A nanobody against a bacterial protein acetyllysine N-acetyltransferase

The surface that the nanobody covered on its target, a bacterial protein acetyllysine N-acetyltransferase, consisted of short strand segments and an adjoining loop. The strands carried aromatic side chains, a leucine and arginines, while the loop mixed hydrophobic residues with charged ones. All structures and binding outcomes described here came from computation, and none was measured.

Target sequence: MTNKLDKIKSNIVKSAELISKSKKVVLMTGAGISVDSGIPTFQGTEGLWARFGKPKMNAFSEFIKNKDSWWDREINHQRSPYVMELRRAIEKAKPNDAHYAICDIQKLGKINHIITQNIDGLHIESGSKNVIEIHGNRNYLRCVDCENRYRFSSPIFEKPLPCSNCGGVIKYDSVMFGEPIPKLMLKNSKNAIKECDLLIIVGSSSTVRPAAGLSWIAKSDGAKLIEVNINDTKLSSECEIILRGSSTDILPKLYKEISSL

Starting nanobody sequence: QVQLQESGGGLVQPGGSLRLSCAASGTTVGESYMGWYRQAPGKERELVASISPKGLILYAESVEGRFTISRDNVKNTLYLQMNSLKPEDTAMYYCRDFDSGSWGQGTQVTVSS

Folding the sequences together gives this model.
């Protein structure tokens, strides 16, 4: 116990020093950062897939093929149990101490961009800036054709009109299984990673594209990696520093160490 | 025939507020899909906000949190409350009835110091 605590404390100090010396720091977050906000993960023994089964990987093509019936099922609350559980959890969730710590570190000028796989909006809600929601945001609709986004503040209870800008197909902004990442979002993510000299990866298994691909691009371009995760990942052996622990335990301590420099 | 008449535009300082009105005839505002668009000089006309007959409201990302669409079905009038106005909100604002495809003549909003 004491030896593990000393190692974690040492690695937090090293991480704070590395962050302070770096010119362009990018943070990448996955589902793990939102667990303490009450949002379930997809993978793992308690994840949605273990409890409800995996969804089919053709969700986007089925949507495009059958968009009217898709919206009919949506407005009549005829979604799978895992979708309904995820939506309820996101509706109740508030930013946790990890989200606020990231915002505080950014206010010190120490994080240039945040790229998140999460659709929960909690980075923005905590006050963070320069947030790239690479899989979209649950509070927006998006046109598939022109990529314009439209904010809604209540559940969608009727089929939206075709895109007001181009007449194209409207869907939730959230990226569906089988859907390519929107072009602008992918471009912004690649630009954020470009010339990054430090990438901090928080609560991500590093297996979901394109986020997994962005981490390898940063590494191949010479960025150092810091990992914050309770578990080993495929990127762990490539990381300069590993902070093994929950996001809500590690990130506030990292903020305090950075702020003391 | 659907007729839409906007009013309430004008000159306002940054941070100020305006309320636009769209008086409608030949259509029922509460039973039609209605919206506000704007067109800045040299730009394409863009949606600002829309409201469906059942009350589904959408806002353009650029006006989130600052603008509020509403309607008065008794007066048959659509409204746009614009708060925290910015110079980039300067545009001609148009009311639209999506069901008929009709547009109003527009009302100018100018935000400058």
């Amino acid at each position: 116990m004491t030896n593990k605590l000393d190692k974690i404390k040492s690695n937090i100090v090293k991480s704070a020093e590395l962050i302070s010396k770096s010119k362009k720091v990018v943070l990448m977050t996955g589902a793990g950062i939102s667990v303490d906000s009450g949002i379930p993960t997809f993978q793992g023994t308690e994840g949605l897939w273990a409890r409800f089964g995996k969804p089919k990987m053709n969700a986007f093509s089925e949507f495009i093929k059958n968009k009217d019936s898709w919206w009919d099922r949506e407005i009549n609350h005829q979604r799978s149990p895992y979708v309904m559980e995820l939506r309820r959890a996101i509706e109740k969730a508030k930013p946790n101490d990890a989200h606020y710590a990231i915002c505080d570190i950014q206010k010190l000028g120490k994080i240039n961009h945040i790229i998140t796989q999460n659709i929960d909006g909690l980075h923005i809600e905590s006050g963070s800036k320069n947030v790239i929601e690479i899989h979209g945001n649950r509070n927006y609709l998006r046109c598939v054709d022109c990529e314009n986004r439209y904010r809604f503040s209540s559940p969608i209870f009727e089929k939206p009109l075709p895109c007001s800008n181009c007449g194209g197909v409207i869907k939730y902004d959230s990226v569906m299984f089988g859907e390519p990442i929107p072009k602008l979002m992918l471009k912004n993510s690649k630009n954020a990673i470009k010339e990054c000299d430090l990438l901090i990866i928080v609560g991500s298994s590093s297996t979901v594209r394109p986020a997994a691909g962005l981490s390898w691009i940063a590494k191949s371009d010479g960025a150092k990696l810091i990992e914050v995760n309770i578990n080993d990942t495929k990127l762990s052996s490539e990381c300069e520093i590993i902070l093994r622990g929950s996001s809500t335990d590690i990130l506030p301590k990292l903020y305090k160490e950075i702020s003391s420099l | 025939q659907v007729q839409l008449q906007e009013s309430g535009g004008g000159l306002v300082q940054p941070g100020g507020s305006l309320r636009l009105s769209c008086a409608a005839s030949g259509t029922t505002v509460g039973e039609s899909y209605m919206g506000w668009y704007r067109q800045a000089p040299g730009k394409e006309r863009e949606l600002v906000a829309s409201i469906s007959p059942k009350g589904l409201i959408l806002y353009a990302e650029s006006v989130e949190g600052r603008f509020t669409i509403s309607r008065d079905n008794v007066k048959n009038t659509l409204y746009l409350q614009m708060n925290s106005l910015k110079p980039e909100d300067t545009a001609m604002y148009y009311c639209r009835d999506f069901d008929s495809g009709s547009w109003g003549q527009g009302t100018q909003v100018t935000v400058s110091s």

Residues are numbered sequentially along each chain, without an antibody numbering scheme. In the starting model, the binder's second complementarity-determining region (CDR2) lay across the site, with S52, K54 and L56 against the target's loop and L58 and Y59 against its strands. Binder Y33 in CDR1 and F98 in CDR3 met target L161. From the binder's framework, L47 touched target Y150 and S164, while E61 and E64 formed salt bridges with target R149 and R151, respectively. Each candidate was made from, and compared with, the best design so far, called the reference.

Scoring of P53K placed its predicted binding above that of the starting design, and it became the reference. Neither the proline nor the lysine at this CDR2 position made a lasting contact with the target, so direct contacts did not explain the gain.

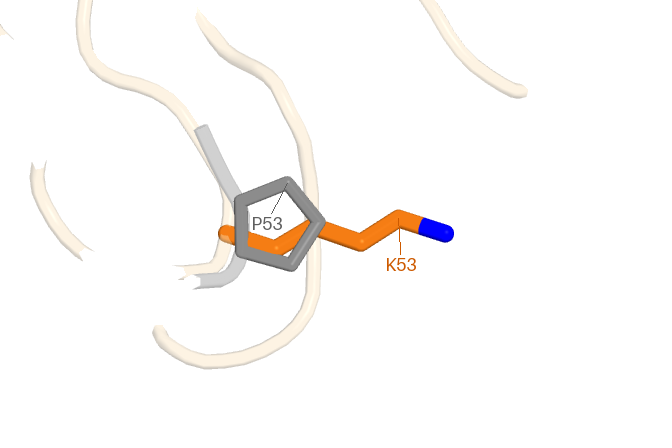
P53K, with no target residue near enough to draw; close-ups show the old side chain in gray, the new one in orange and any target residues in blue. Throughout, dashed lines are the polar contacts of just the one model drawn; the description keeps to bonds found in a majority of the models.

The L58K candidate was classified as strongly reducing predicted affinity. In the reference, this CDR2 leucine rested against target L141 and F152; with lysine, the binder could not be placed reliably. The likely cause was the cost of pressing a charged group against a hydrophobic patch.

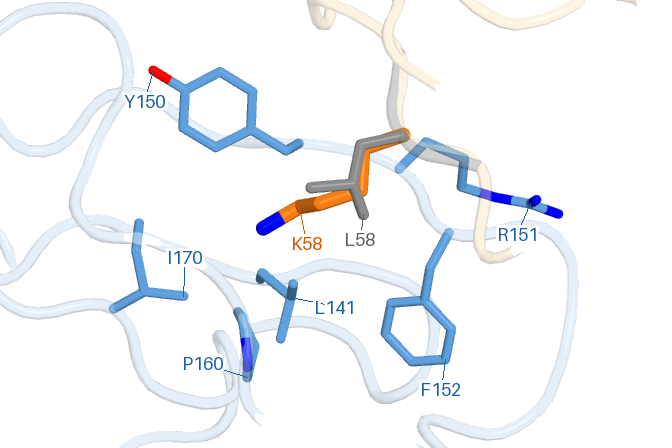
L58K laid onto the reference pose, near target L141, Y150, F152 and P160.

K54E, also in CDR2, was evaluated next, and the prediction was highly unfavorable. The lysine had lain against target F157, whereas the glutamate variant gave no dependable model of the complex. With target E158 nearby, reversing the charge may have introduced repulsion.

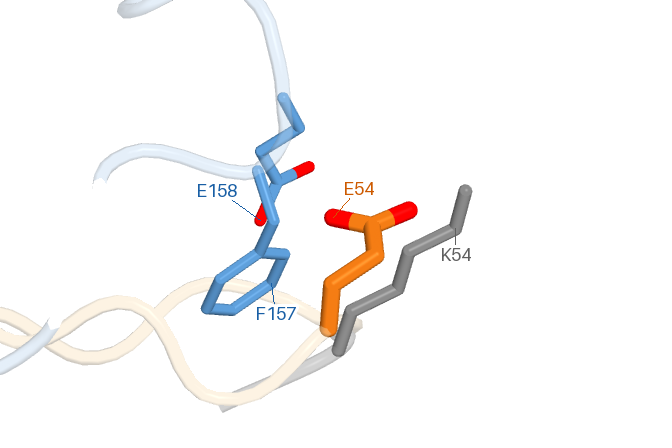
K54E laid onto the reference pose, beside target F157 and E158.

The S52G variant was predicted to bind far better and became the reference. The CDR2 serine had formed a hydrogen bond with target E158, which the glycine only grazed. In exchange, the backbone of binder K53, K54 and G55 gained hydrogen bonds to E158, while binder L56 lost its contact with target F157. Removing the side chain probably gave the turn the room or flexibility to close around the glutamate. Successive backbone amides are a common means of holding a carboxylate in proteins.

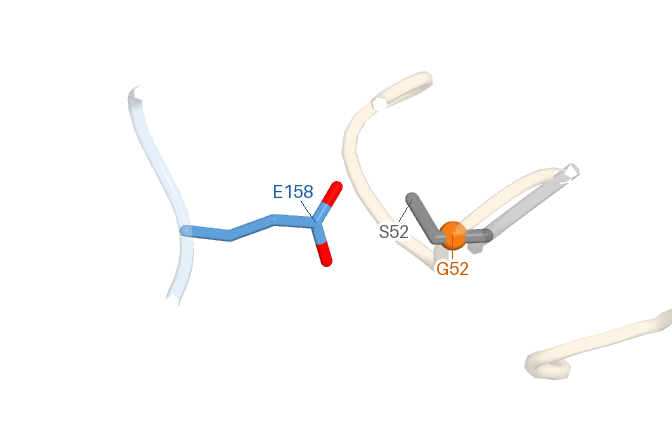
S52G and target E158.

With S32N+G52S+D99N, computed affinity fell far below that of the reference. Binder positions 32 in CDR1 and 99 in CDR3 had no persistent target contact before or after. The restored S52 regained its hydrogen bond to target E158, and binder L56 again met target F157, but the backbone bonds from binder residues 53 to 55 disappeared. This reversal made G52S the likeliest cause, although the other substitutions could have contributed.

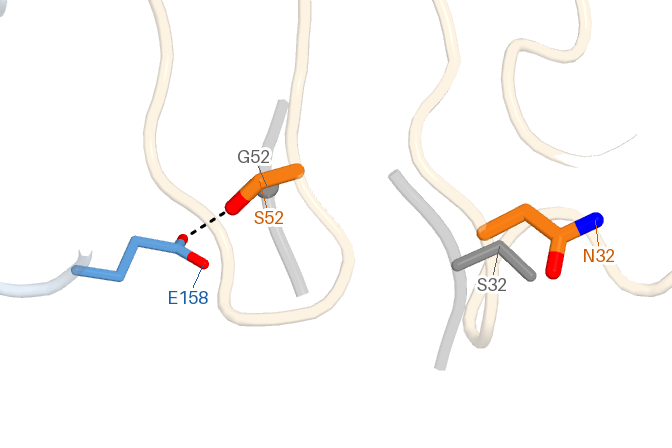
G52S and S32N, with target E158.

For E31K, predicted binding was about the same, and the reference was kept. Neither side chain at this CDR1 position engaged the target steadily, which may explain why a full reversal of charge mattered so little.

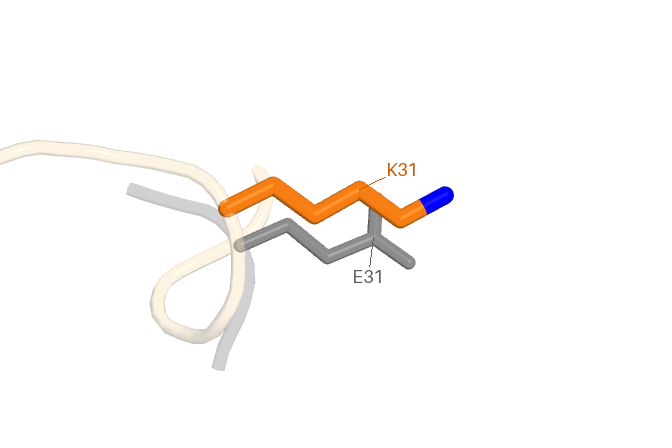
E31K, with no target residue near enough to draw.

Scoring put G55M+L56R+L58E far below the reference in predicted binding. Within CDR2, G55 and L56 had made backbone hydrogen bonds to target E158. Binder L56 had also packed against target I156, E158 and P160, and binder L58 against target L141, Y150 and F152. The candidate had no reliable pose. Exchanging both leucines for charged residues plausibly spoiled the hydrophobic fit, but the effects of the three substitutions could not be separated.

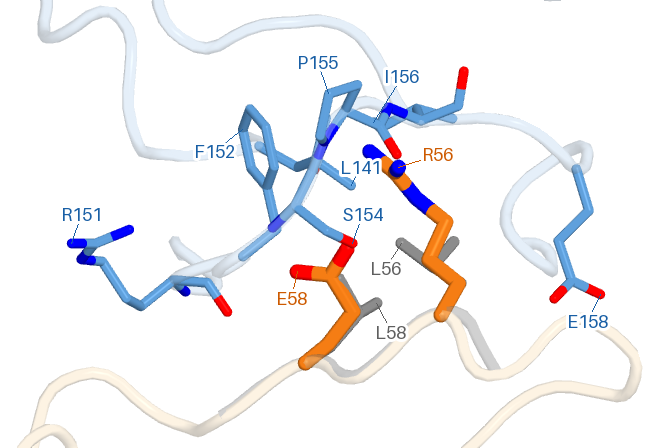
L56R and L58E laid onto the reference pose, near target L141, F152, I156 and E158.

T28D was classified as neutral for predicted affinity, leaving the reference unchanged. Threonine and aspartate alike lacked a stable target contact at this CDR1 position, so the added charge apparently had little to act on.

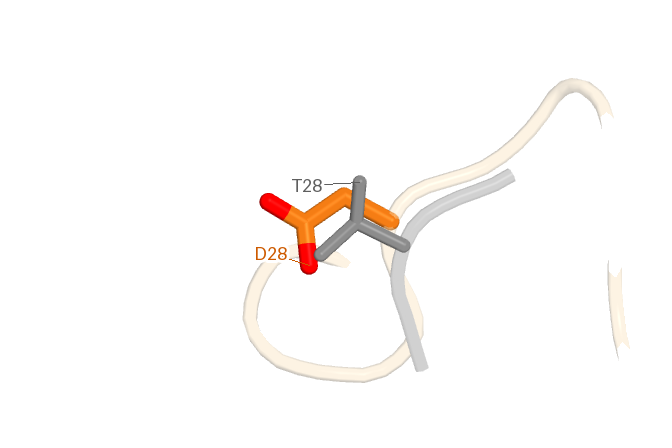
T28D, with no target residue within drawing distance.

When Y33V was evaluated, the computed effect on binding was strongly unfavorable. Valine at this CDR1 position still touched target L161, as tyrosine had, but binder E61 no longer packed against target R149. A short, branched side chain probably could not fill the space of the aromatic ring, and the change at E61 suggested that the binder sat a little differently.

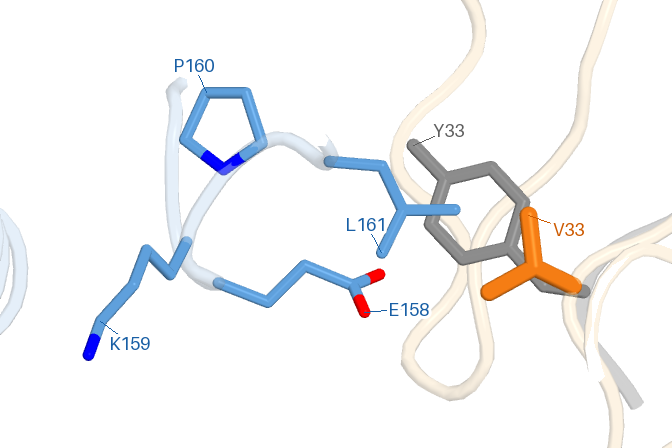
Y33V beside target E158, K159, P160 and L161.

The Y33L+G55L+Y59R variant was predicted to bind far worse. Each new residue kept its predecessor's contact: binder L33 with target L161, the binder L55 backbone with target E158, and the binder R59 backbone with that of target R151. The losses appeared in the framework, where E61 ceased to pack against target R149, and E64 against target Y140. This candidate alone could not show which substitution was responsible.

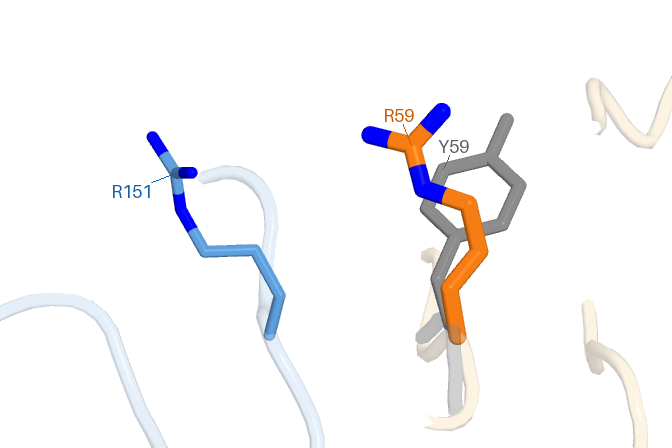
The Y59R substitution of Y33L+G55L+Y59R, with target R151.

Relative to the reference, L56E greatly lowered the modelled affinity. The leucine had nestled among target I156, E158 and P160, and no trustworthy placement emerged for the variant. Glutamate presumably both weakened the nonpolar packing and brought a like charge close to target E158.

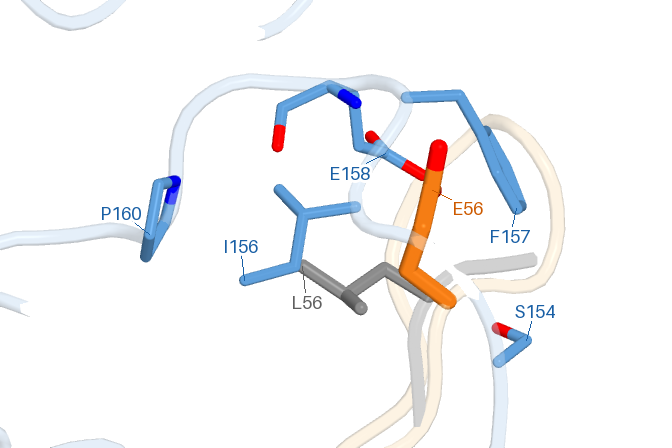
L56E laid onto the reference pose, near target I156, F157, E158 and P160.

As for Y59R alone, it was predicted to bind worse. The backbone hydrogen bond to target R151 survived, but binder E61 and E64 again lost their packing against target R149 and Y140, respectively. An arginine placed near the target's own arginines may have disturbed this charged region. Y59R was thus sufficient for the contact losses seen with Y33L+G55L+Y59R, while its smaller penalty suggested that Y33L, G55L or both had added to the damage there.

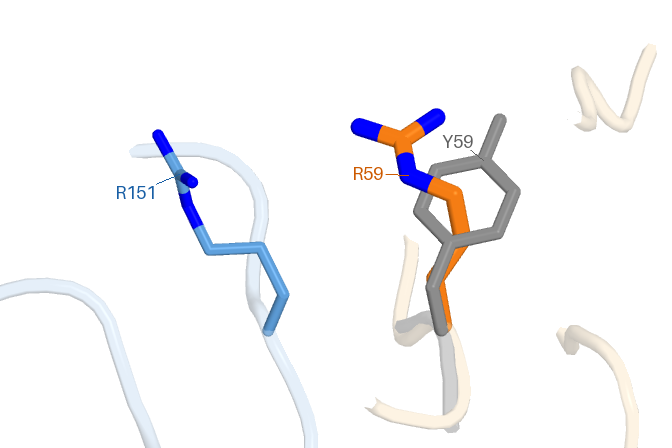
Y59R alone, with target R151.

Scoring of T28D+E31K+K53P placed its predicted binding above the reference, and all three substitutions were carried forward. Binder D28 and K31 made no steady contacts. Proline, which has no amide hydrogen to donate, gave up the backbone bond from position 53 to target E158 and packed against that residue instead. Binder Y33 also gained a hydrogen bond to the backbone of target K159. The two CDR1 substitutions had been neutral singly, which pointed to K53P or to a joint effect, but K53P was not tested alone. Since lysine had been preferred next to S52, the better residue at position 53 may have depended on its neighbor, with proline perhaps steadying the turn once G52 was present.

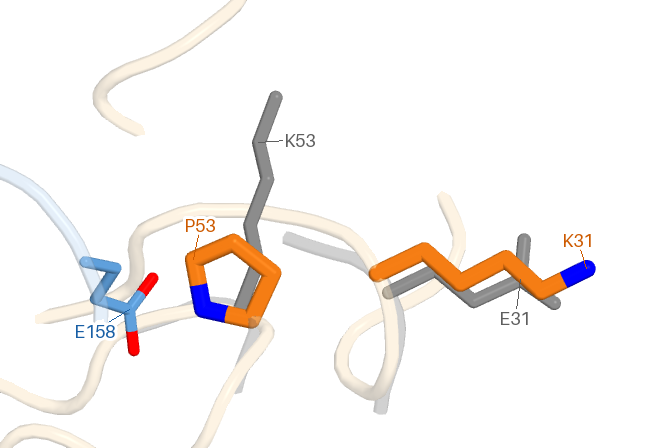
K53P and E31K, with target E158.

G52D+L56F+L58A was classified as sharply reducing predicted affinity, and its binding geometry could not be established. Aspartate put an acidic side chain where binder G52 had just brushed target E158. Phenylalanine added bulk where binder L56 had fitted against the target's loop, and alanine removed most of the side chain that had covered target L141, Y150 and F152. Any of these might have been costly.

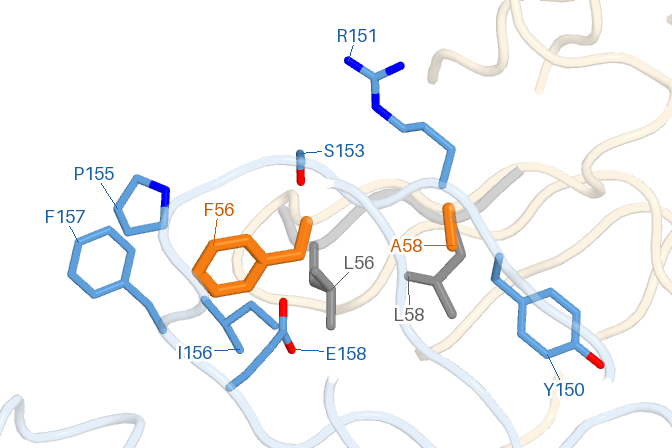
L56F and L58A laid onto the reference pose, near target Y150, I156, F157 and E158.

Evaluation of Y33E returned a highly unfavorable prediction. In the reference, the tyrosine lay against target E158 and L161 and hydrogen-bonded to the backbone of target K159. The variant yielded no convincing pose, probably because glutamate lacked the ring's packing surface and set a negative charge near target E158.

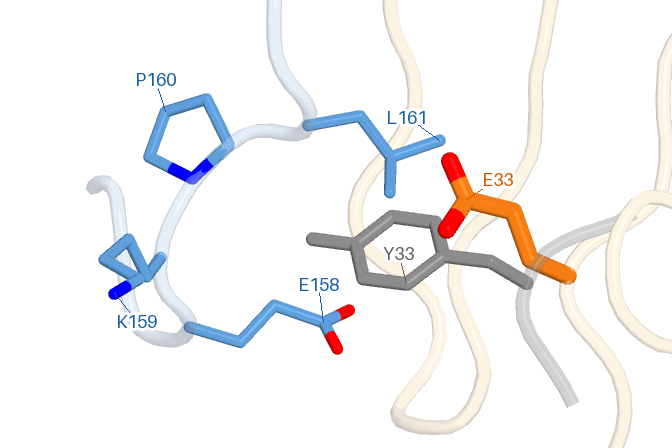
Y33E laid onto the reference pose, beside target E158, K159, P160 and L161.

The best design overall was the one produced by T28D+E31K+K53P. Because position 53 had returned to proline, it differed from the start only by T28D+E31K+S52G. It was predicted to bind far better than the starting nanobody, and its interface was modelled with confidence.

Final nanobody sequence: QVQLQESGGGLVQPGGSLRLSCAASGTDVGKSYMGWYRQAPGKERELVASIGPKGLILYAESVEGRFTISRDNVKNTLYLQMNSLKPEDTAMYYCRDFDSGSWGQGTQVTVSS

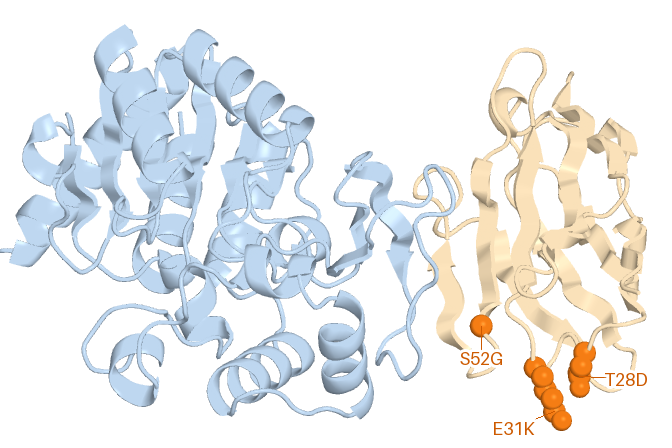
The whole final complex, with the target in pale blue, the binder in pale orange and side chains that differ from the start as orange spheres.

The predictions favored a binder that held target E158 with the backbone of its CDR2 turn, with glycine at position 52 and G55 retained. Proline at 53 belonged to the best combination, although its own contribution remained uncertain. Around this turn they favored leucine at binder position 56 against target I156 and P160, leucine at 58 against target L141, Y150 and F152, and tyrosine at 33 against target L161. At the other end of the site, the best design kept binder Y59 paired by its backbone with target R151, and binder E61 and E64 in salt bridges with target R149 and R151, though these glutamates were never varied.

Binder positions 28 and 31 tolerated changes of charge. The predictions disfavored glutamate at binder positions 33, 54 and 56, all near target E158, as well as a charged residue in place of L58, a small aliphatic side chain in place of Y33, and arginine at position 59.